# Shaping a minibinder for ComFB

A lone tyrosine sits in a loop beside an otherwise helical site on the late competence development protein ComFB, from Eubacteriales. Helices 3 and 4 of a 79-residue minibinder face this site.

Target sequence, possibly a single domain: MLENHTEHLIREVLSENKQMYPSCNWAKWEDDVIQTVLNKMPPKYFLSTSDDAERLAYKYDKRLRMDALIKITEAVSEICVEE

Starting binder: SLVRRIERELRRLVRTRSGRRTLRRLRRRWRRRGRRDGDPAMRALDLLERTGSPPAARVLALAIAQDDEALRDFLEVAQ

Predicted complex (target, then binder):
Amino acid sequence: MLENHTEHLIREVLSENKQMYPSCNWAKWEDDVIQTVLNKMPPKYFLSTSDDAERLAYKYDKRLRMDALIKITEAVSEICVEE
Amino acid sequence: SLVRRIERELRRLVRTRSGRRTLRRLRRRWRRRGRRDGDPAMRALDLLERTGSPPAARVLALAIAQDDEALRDFLEVAQ
Repeated sequence: MLENHTEHLIREVLSENKQMYPSCNWAKWEDDVIQTVLNKMPPKYFLSTSDDAERLAYKYDKRLRMDALIKITEAVSEICVEE
Repeated sequence: SLVRRIERELRRLVRTRSGRRTLRRLRRRWRRRGRRDGDPAMRALDLLERTGSPPAARVLALAIAQDDEALRDFLEVAQ
């Protein structure tokens, strides 16, 4: 399956940090938040020849995960404004 | 923890005029070090200044805590 690993990263970072945003109605807004962040980060696809070390290096890249978290926080501030 | 201490100080700073002035000094210092608008700490600082929100303070605290230069600069301006 052709997968955008940036989407996996964003979903992981969000799931680990949802408690930071107690006022956001995630049932309503989660997809919009994720898609907004996806539009602001480059996609990542691995070649079939990519090894596990390359995949793990991407997954656990601290700067990349912090960038995702900041963009999630920005998106929440813009989107999760409904009463 | 270090992150919680930084977060608490950031929340205090954003609430007052002199605290926001301290945050602007921090921004200027980071710009002089060549940090660009895409830098995680710079983006988080901008978010905190614009929103004043608890999540923005938390994210900036996380960014500072994992970046030795940013931490040193924060400690110097916050004193």

Every structure and binding effect here is predicted by computer, not measured. Each design makes a single mutation in the parent, meaning the best binder so far, and is compared with it.

## 1. p.Pro55Ser

The binder's Pro55, early in helix 4, rests against the target's loop tyrosine, Tyr21. Does p.Pro55Ser cost us any predicted binding?

Yes, computed binding falls, and the parent stays. Serine still meets Tyr21, but proline's rigid, nonpolar ring probably suits the aromatic side chain better.

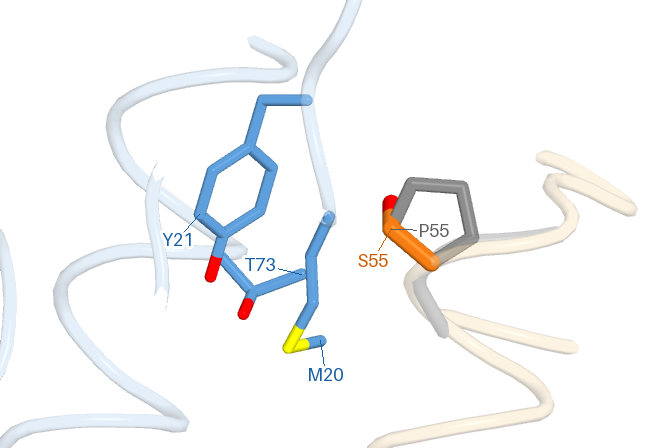
The p.Pro55Ser site, with the old side chain in gray, the new in orange, and target Met20, Tyr21 and Thr73 in blue. Here and below, any dashes link polar atoms that lie close in one sampled model; the discussion ignores those that don't recur across predictions.

## 2. p.Val59Gly

The binder's Val59, in helix 4, nestles against target Leu69, Ile70 and Thr73. Does p.Val59Gly leave the modelled affinity intact?

No, it drops sharply, and the parent stands. The binder can no longer be placed reliably. Glycine probably leaves a hollow and loosens the helix.

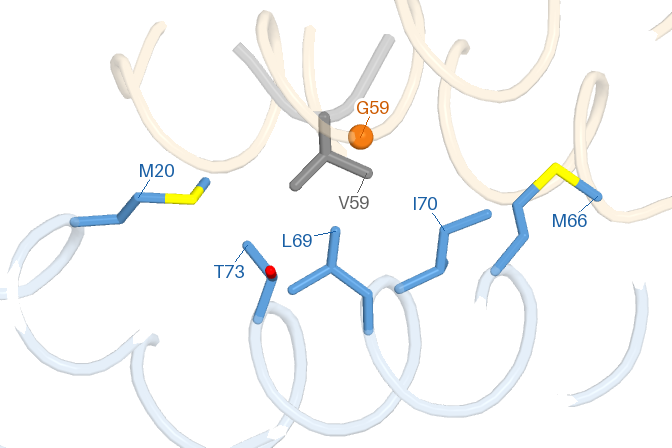
Position 59 in p.Val59Gly, with target Leu69, Ile70 and Thr73.

## 3. p.Gln66Ile

The binder's Gln66, in helix 4, only grazes target Lys62 and Met66. Should I expect p.Gln66Ile to boost binding?

Yes, a boost is predicted, and this design becomes the parent. Isoleucine settles against target Met66, as does binder Leu62, while binder Pro40 loses that contact. A hydrocarbon side chain likely suits the greasy methionine better than a polar amide does.

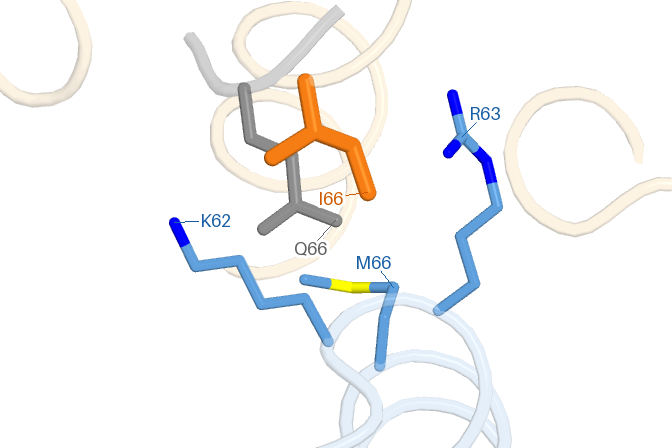
The p.Gln66Ile mutation beside target Lys62, Arg63 and Met66.

## 4. p.Pro40Leu

The binder's Pro40, in helix 3, now just brushes target Ile70. Does the p.Pro40Leu variant lose predicted affinity?

No, it gains computed affinity and is carried forward. Leucine lies against target Arg63, Met66, Asp67 and Ile70, apparently filling space that proline cannot reach. Binder Arg43 switches its salt bridge from target Glu74 to Asp67 and leans on Ile70, while binder Ala44 loses its Ile70 contact.

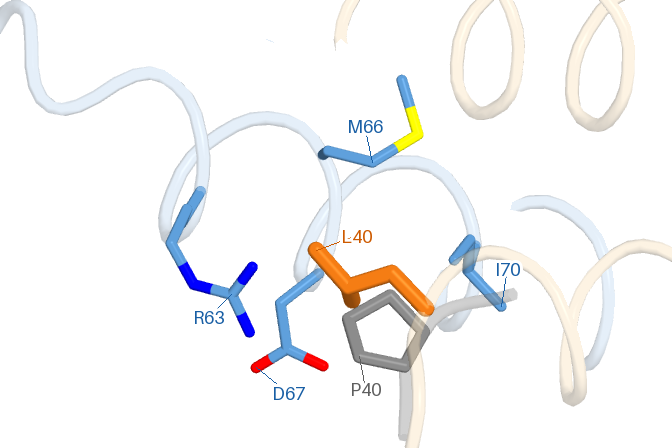
The p.Pro40Leu mutation among target Arg63, Met66, Asp67 and Ile70.

## 5. p.Pro55Gly

In this parent, binder Pro55 contacts target Met20 and Tyr21. Does p.Pro55Gly push predicted affinity up or down?

Down, and steeply, so the parent is kept. No dependable binding position emerges. Like serine, glycine gives up the ring, and its greater flexibility may compound the loss.

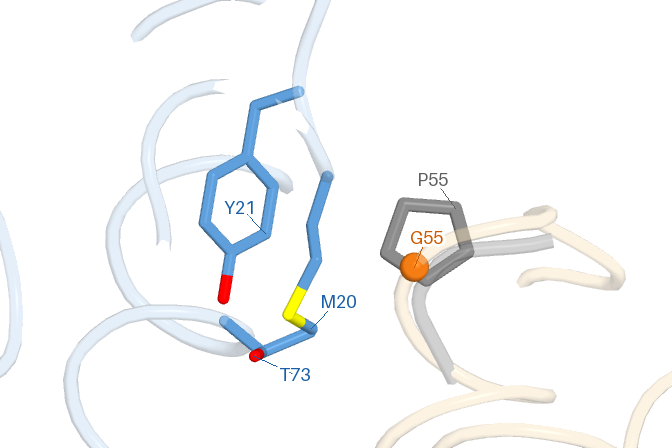
Position 55 in p.Pro55Gly, near target Met20, Tyr21 and Thr73.

## 6. p.Arg43Ile

The binder's Arg43, in helix 3, forms a salt bridge with target Asp67 and lies along Ile70, though close to the like-charged Lys71. Does p.Arg43Ile cost any modelled binding?

Yes, a great deal, and it is dropped. Isoleucine only skims Ile70. Losing the bridge and the packing seems to outweigh any relief from repulsion.

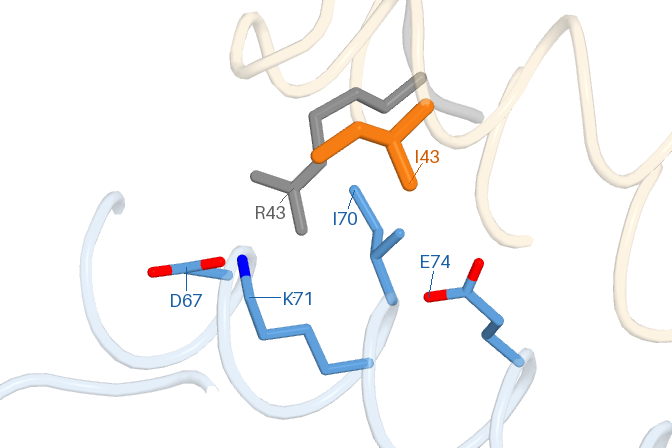
The p.Arg43Ile mutation facing target Asp67, Ile70, Lys71 and Glu74.

## 7. p.Leu62Tyr

The binder's Leu62, in helix 4, sits against target Met66. Is predicted affinity intact after p.Leu62Tyr?

No, it falls heavily, and leucine stays. Tyrosine reaches target Met66 and Leu69, and binder Arg43 gains a bridge to Glu74. These added contacts do not explain the decline; the ring may be too bulky.

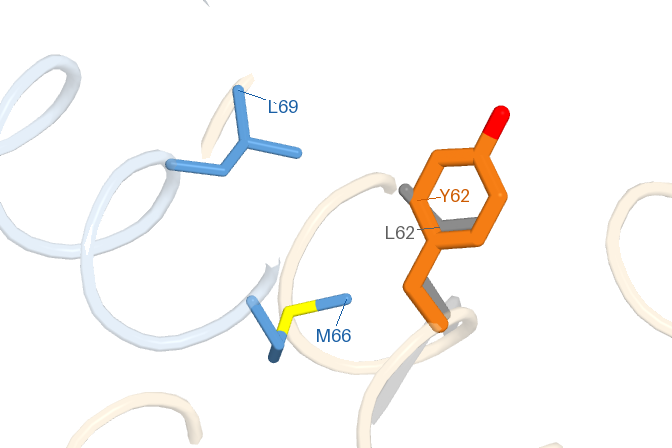
The p.Leu62Tyr mutation next to target Met66 and Leu69.

## 8. p.Val59Thr

Binder Val59 still rests on target Leu69, Ile70 and Thr73. Should I expect a boost in binding from p.Val59Thr?

Yes, the prediction improves, making this the new parent. Threonine gives up Leu69 but stays against Ile70 and Thr73, and hydrogen-bonds to the latter. Binder Ala44 also gains contact with target Ile70, and binder Ala63 and Ile66 with target Met66. Unlike glycine, threonine keeps valine's branched shape, and its added hydroxyl probably helps by finding a partner.

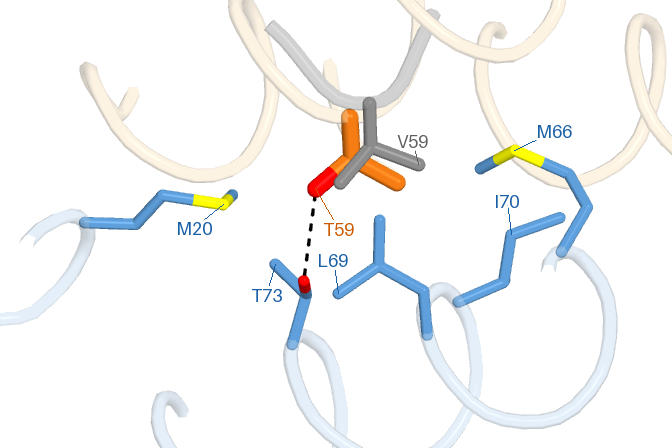
The p.Val59Thr mutation with target Leu69, Ile70 and Thr73.

## 9. p.Ala56Thr

The binder's Ala56, in helix 4, makes only glancing contact with target Thr73. Does the p.Ala56Thr variant lose computed affinity?

No, predicted affinity is roughly preserved, and the parent remains. Threonine merely brushes target Thr73 and Ser77, presumably too lightly to matter.

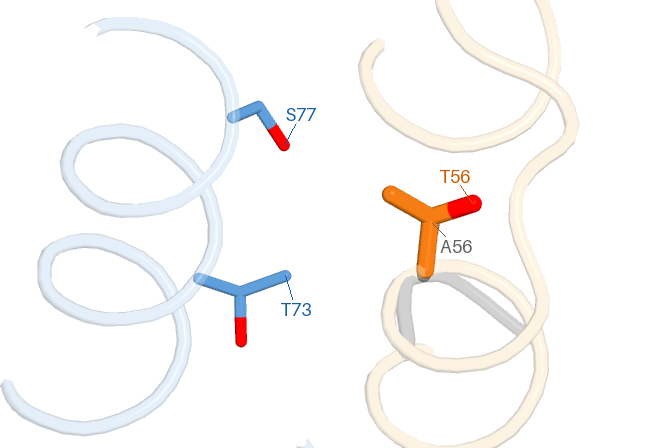
The p.Ala56Thr mutation near target Thr73 and Ser77.

## 10. p.Thr51Trp

The binder's Thr51, in helix 3, hardly reaches target Ser77. Which way does p.Thr51Trp push the modelled affinity?

Neither way, it seems, so threonine is retained. Tryptophan lies against target Ser77 and Glu78, and binder Leu47 picks up Ile70, but binder Arg50 loses its salt bridge to Glu74. The gains and the loss may cancel.

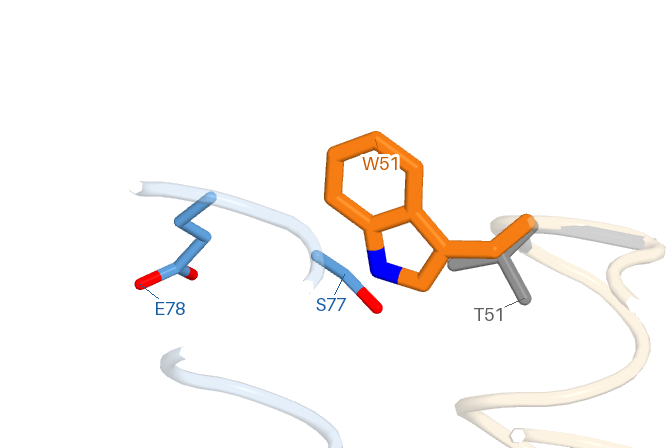
The p.Thr51Trp mutation beside target Ser77 and Glu78.

## 11. p.Arg43Leu

Binder Arg43 still pairs with target Asp67 and rests on Ile70, near Lys71. Is there a predicted cost to p.Arg43Leu?

Yes, a large one, and arginine stays. Leucine meets target Met66 instead, in an altered binding position. Neither it nor isoleucine can form a salt bridge, which suggests that arginine's charge and reach matter here.

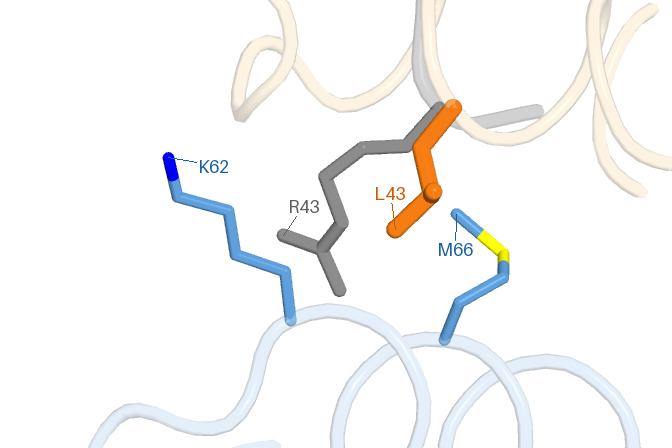
The p.Arg43Leu mutation with target Lys62 and Met66, the old binder overlaid on the new pose.

## 12. p.Leu62Phe

Binder Leu62 remains against target Met66. Does p.Leu62Phe leave computed affinity intact?

No, it plunges, and the parent is unchanged. Phenylalanine contacts target Met66 and Leu69. Binder Arg43 bridges to target Glu74, but binder Arg50 loses that partner and binder Thr59 no longer nestles against Thr73. With both aromatics faring badly, ring bulk is a likelier cause than tyrosine's hydroxyl.

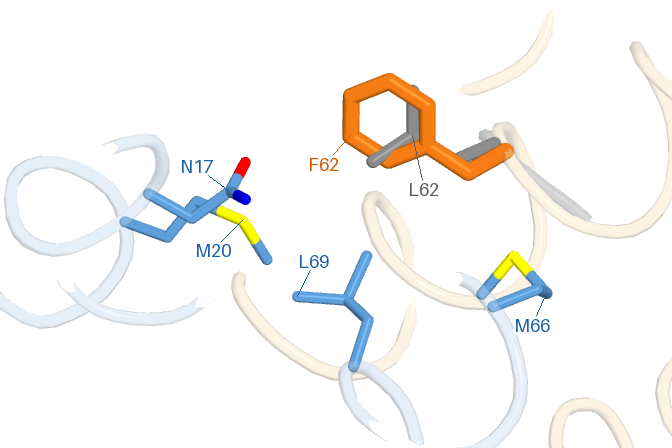
The p.Leu62Phe mutation among target Asn17, Met20, Met66 and Leu69.

## 13. p.Arg50Met

The binder's Arg50, in helix 3, forms a salt bridge with target Glu74. Should I expect p.Arg50Met to strengthen binding?

No, expect a steep decline; the mutation is set aside. Methionine finds no lasting contact with the target. It is long but neutral, so the missing charge is the probable cause.

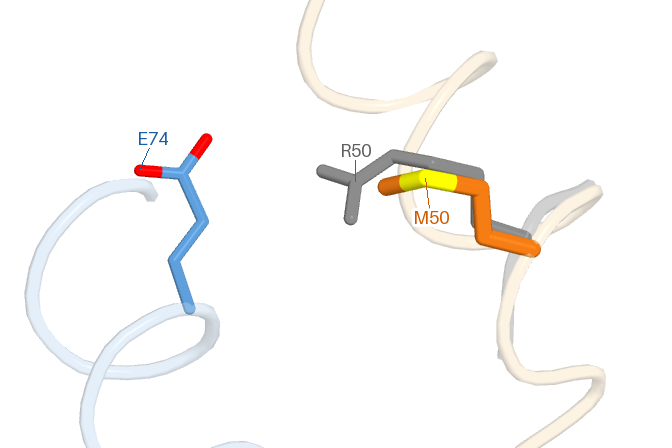
The p.Arg50Met mutation opposite target Glu74.

## 14. p.Leu40Pro

Binder Leu40 spans target Arg63, Met66, Asp67 and Ile70. Does the p.Leu40Pro variant, which restores the starting residue, lose predicted affinity?

Yes, the computed loss is large, and leucine is kept. Proline only grazes target Met66 and Ile70. Binder Arg43 leaves Ile70 and bridges to Glu74, while binder Arg50 loses its bridge. Leucine thus appears both to fill space and to help position the arginines.

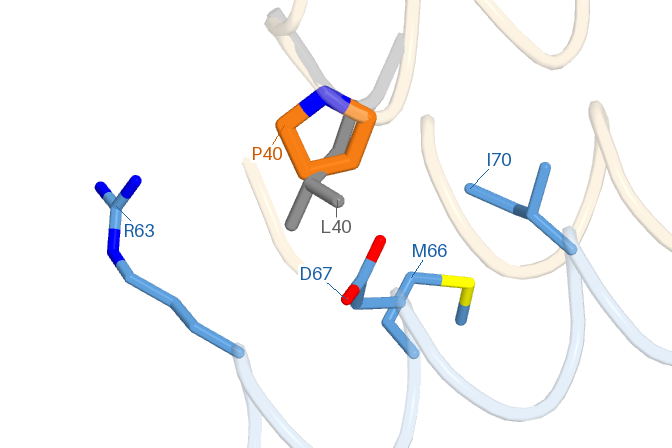
The p.Leu40Pro mutation with target Arg63, Met66, Asp67 and Ile70.

## 15. p.Ala44Gln

The binder's Ala44, in helix 3, sits against target Ile70. Does p.Ala44Gln move predicted affinity up or down?

Far down, so alanine stays. The modelled complex has no trustworthy arrangement. Glutamine is probably too long and polar for this close approach to a hydrophobic residue.

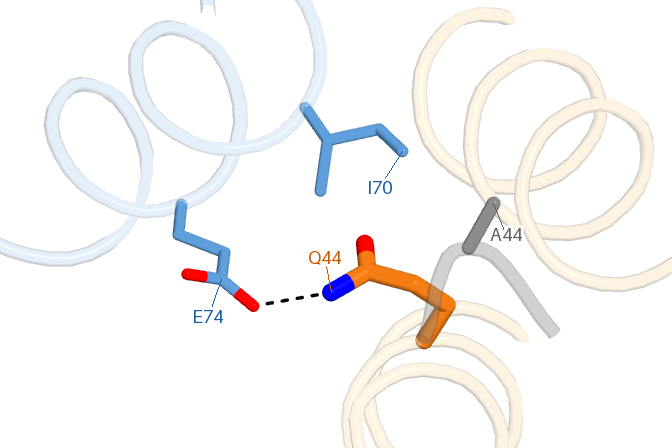
Position 44 in p.Ala44Gln, near target Ile70 and Glu74.

## 16. p.Leu47Ile

The binder's Leu47, in helix 3, lies across target Thr73 and Glu74. Does p.Leu47Ile cost us anything in modelled binding?

No, predicted binding holds about level, and the parent stands. Isoleucine keeps Glu74 but not Thr73, suggesting some tolerance for a differently branched side chain of the same size.

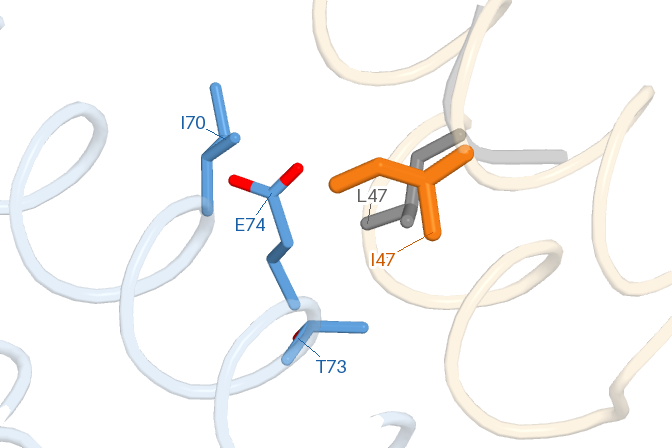
The p.Leu47Ile mutation alongside target Ile70, Thr73 and Glu74.

## What this target wants

Design 8 is the best overall, combining p.Pro40Leu, p.Val59Thr and p.Gln66Ile. It is predicted to bind far better than the start, with a confidently modelled interface.

Final binder: SLVRRIERELRRLVRTRSGRRTLRRLRRRWRRRGRRDGDLAMRALDLLERTGSPPAARTLALAIAIDDEALRDFLEVAQ

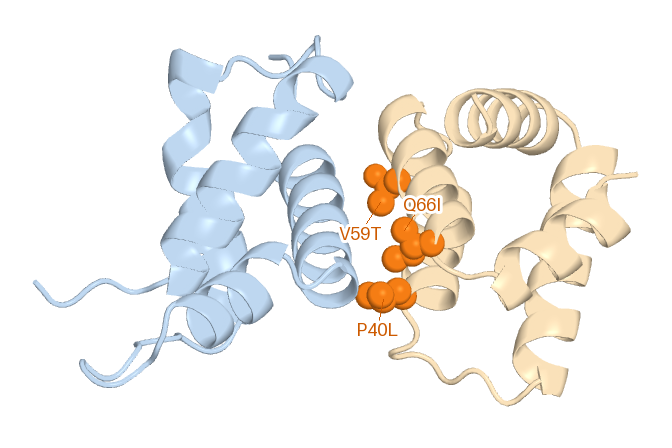
The whole final complex, with the target in pale blue, the binder in pale orange and the side chains that differ from the start as orange spheres.

The predictions favor closely fitted aliphatic side chains around the target's Met66 and Ile70: leucine at binder positions 40 and 62, isoleucine at 66 and a small alanine at 44, with binder Ala63 also meeting the methionine. At binder position 59, they favor threonine, which fits against target Ile70 and hydrogen-bonds to Thr73.

Around this core, they favor binder Arg43 and Arg50, paired with target Asp67 and Glu74 respectively, and binder Pro55 against target Tyr21. Binder Arg58 contacts target Met20 but is untested. The changes tried at binder positions 47, 51 and 56 make little computed difference.

On the binder, the predictions argue against glycine at 55 or 59, serine at 55, proline at 40, glutamine at 44 or 66, aromatic rings at 62, and hydrophobic replacements for Arg43 or Arg50.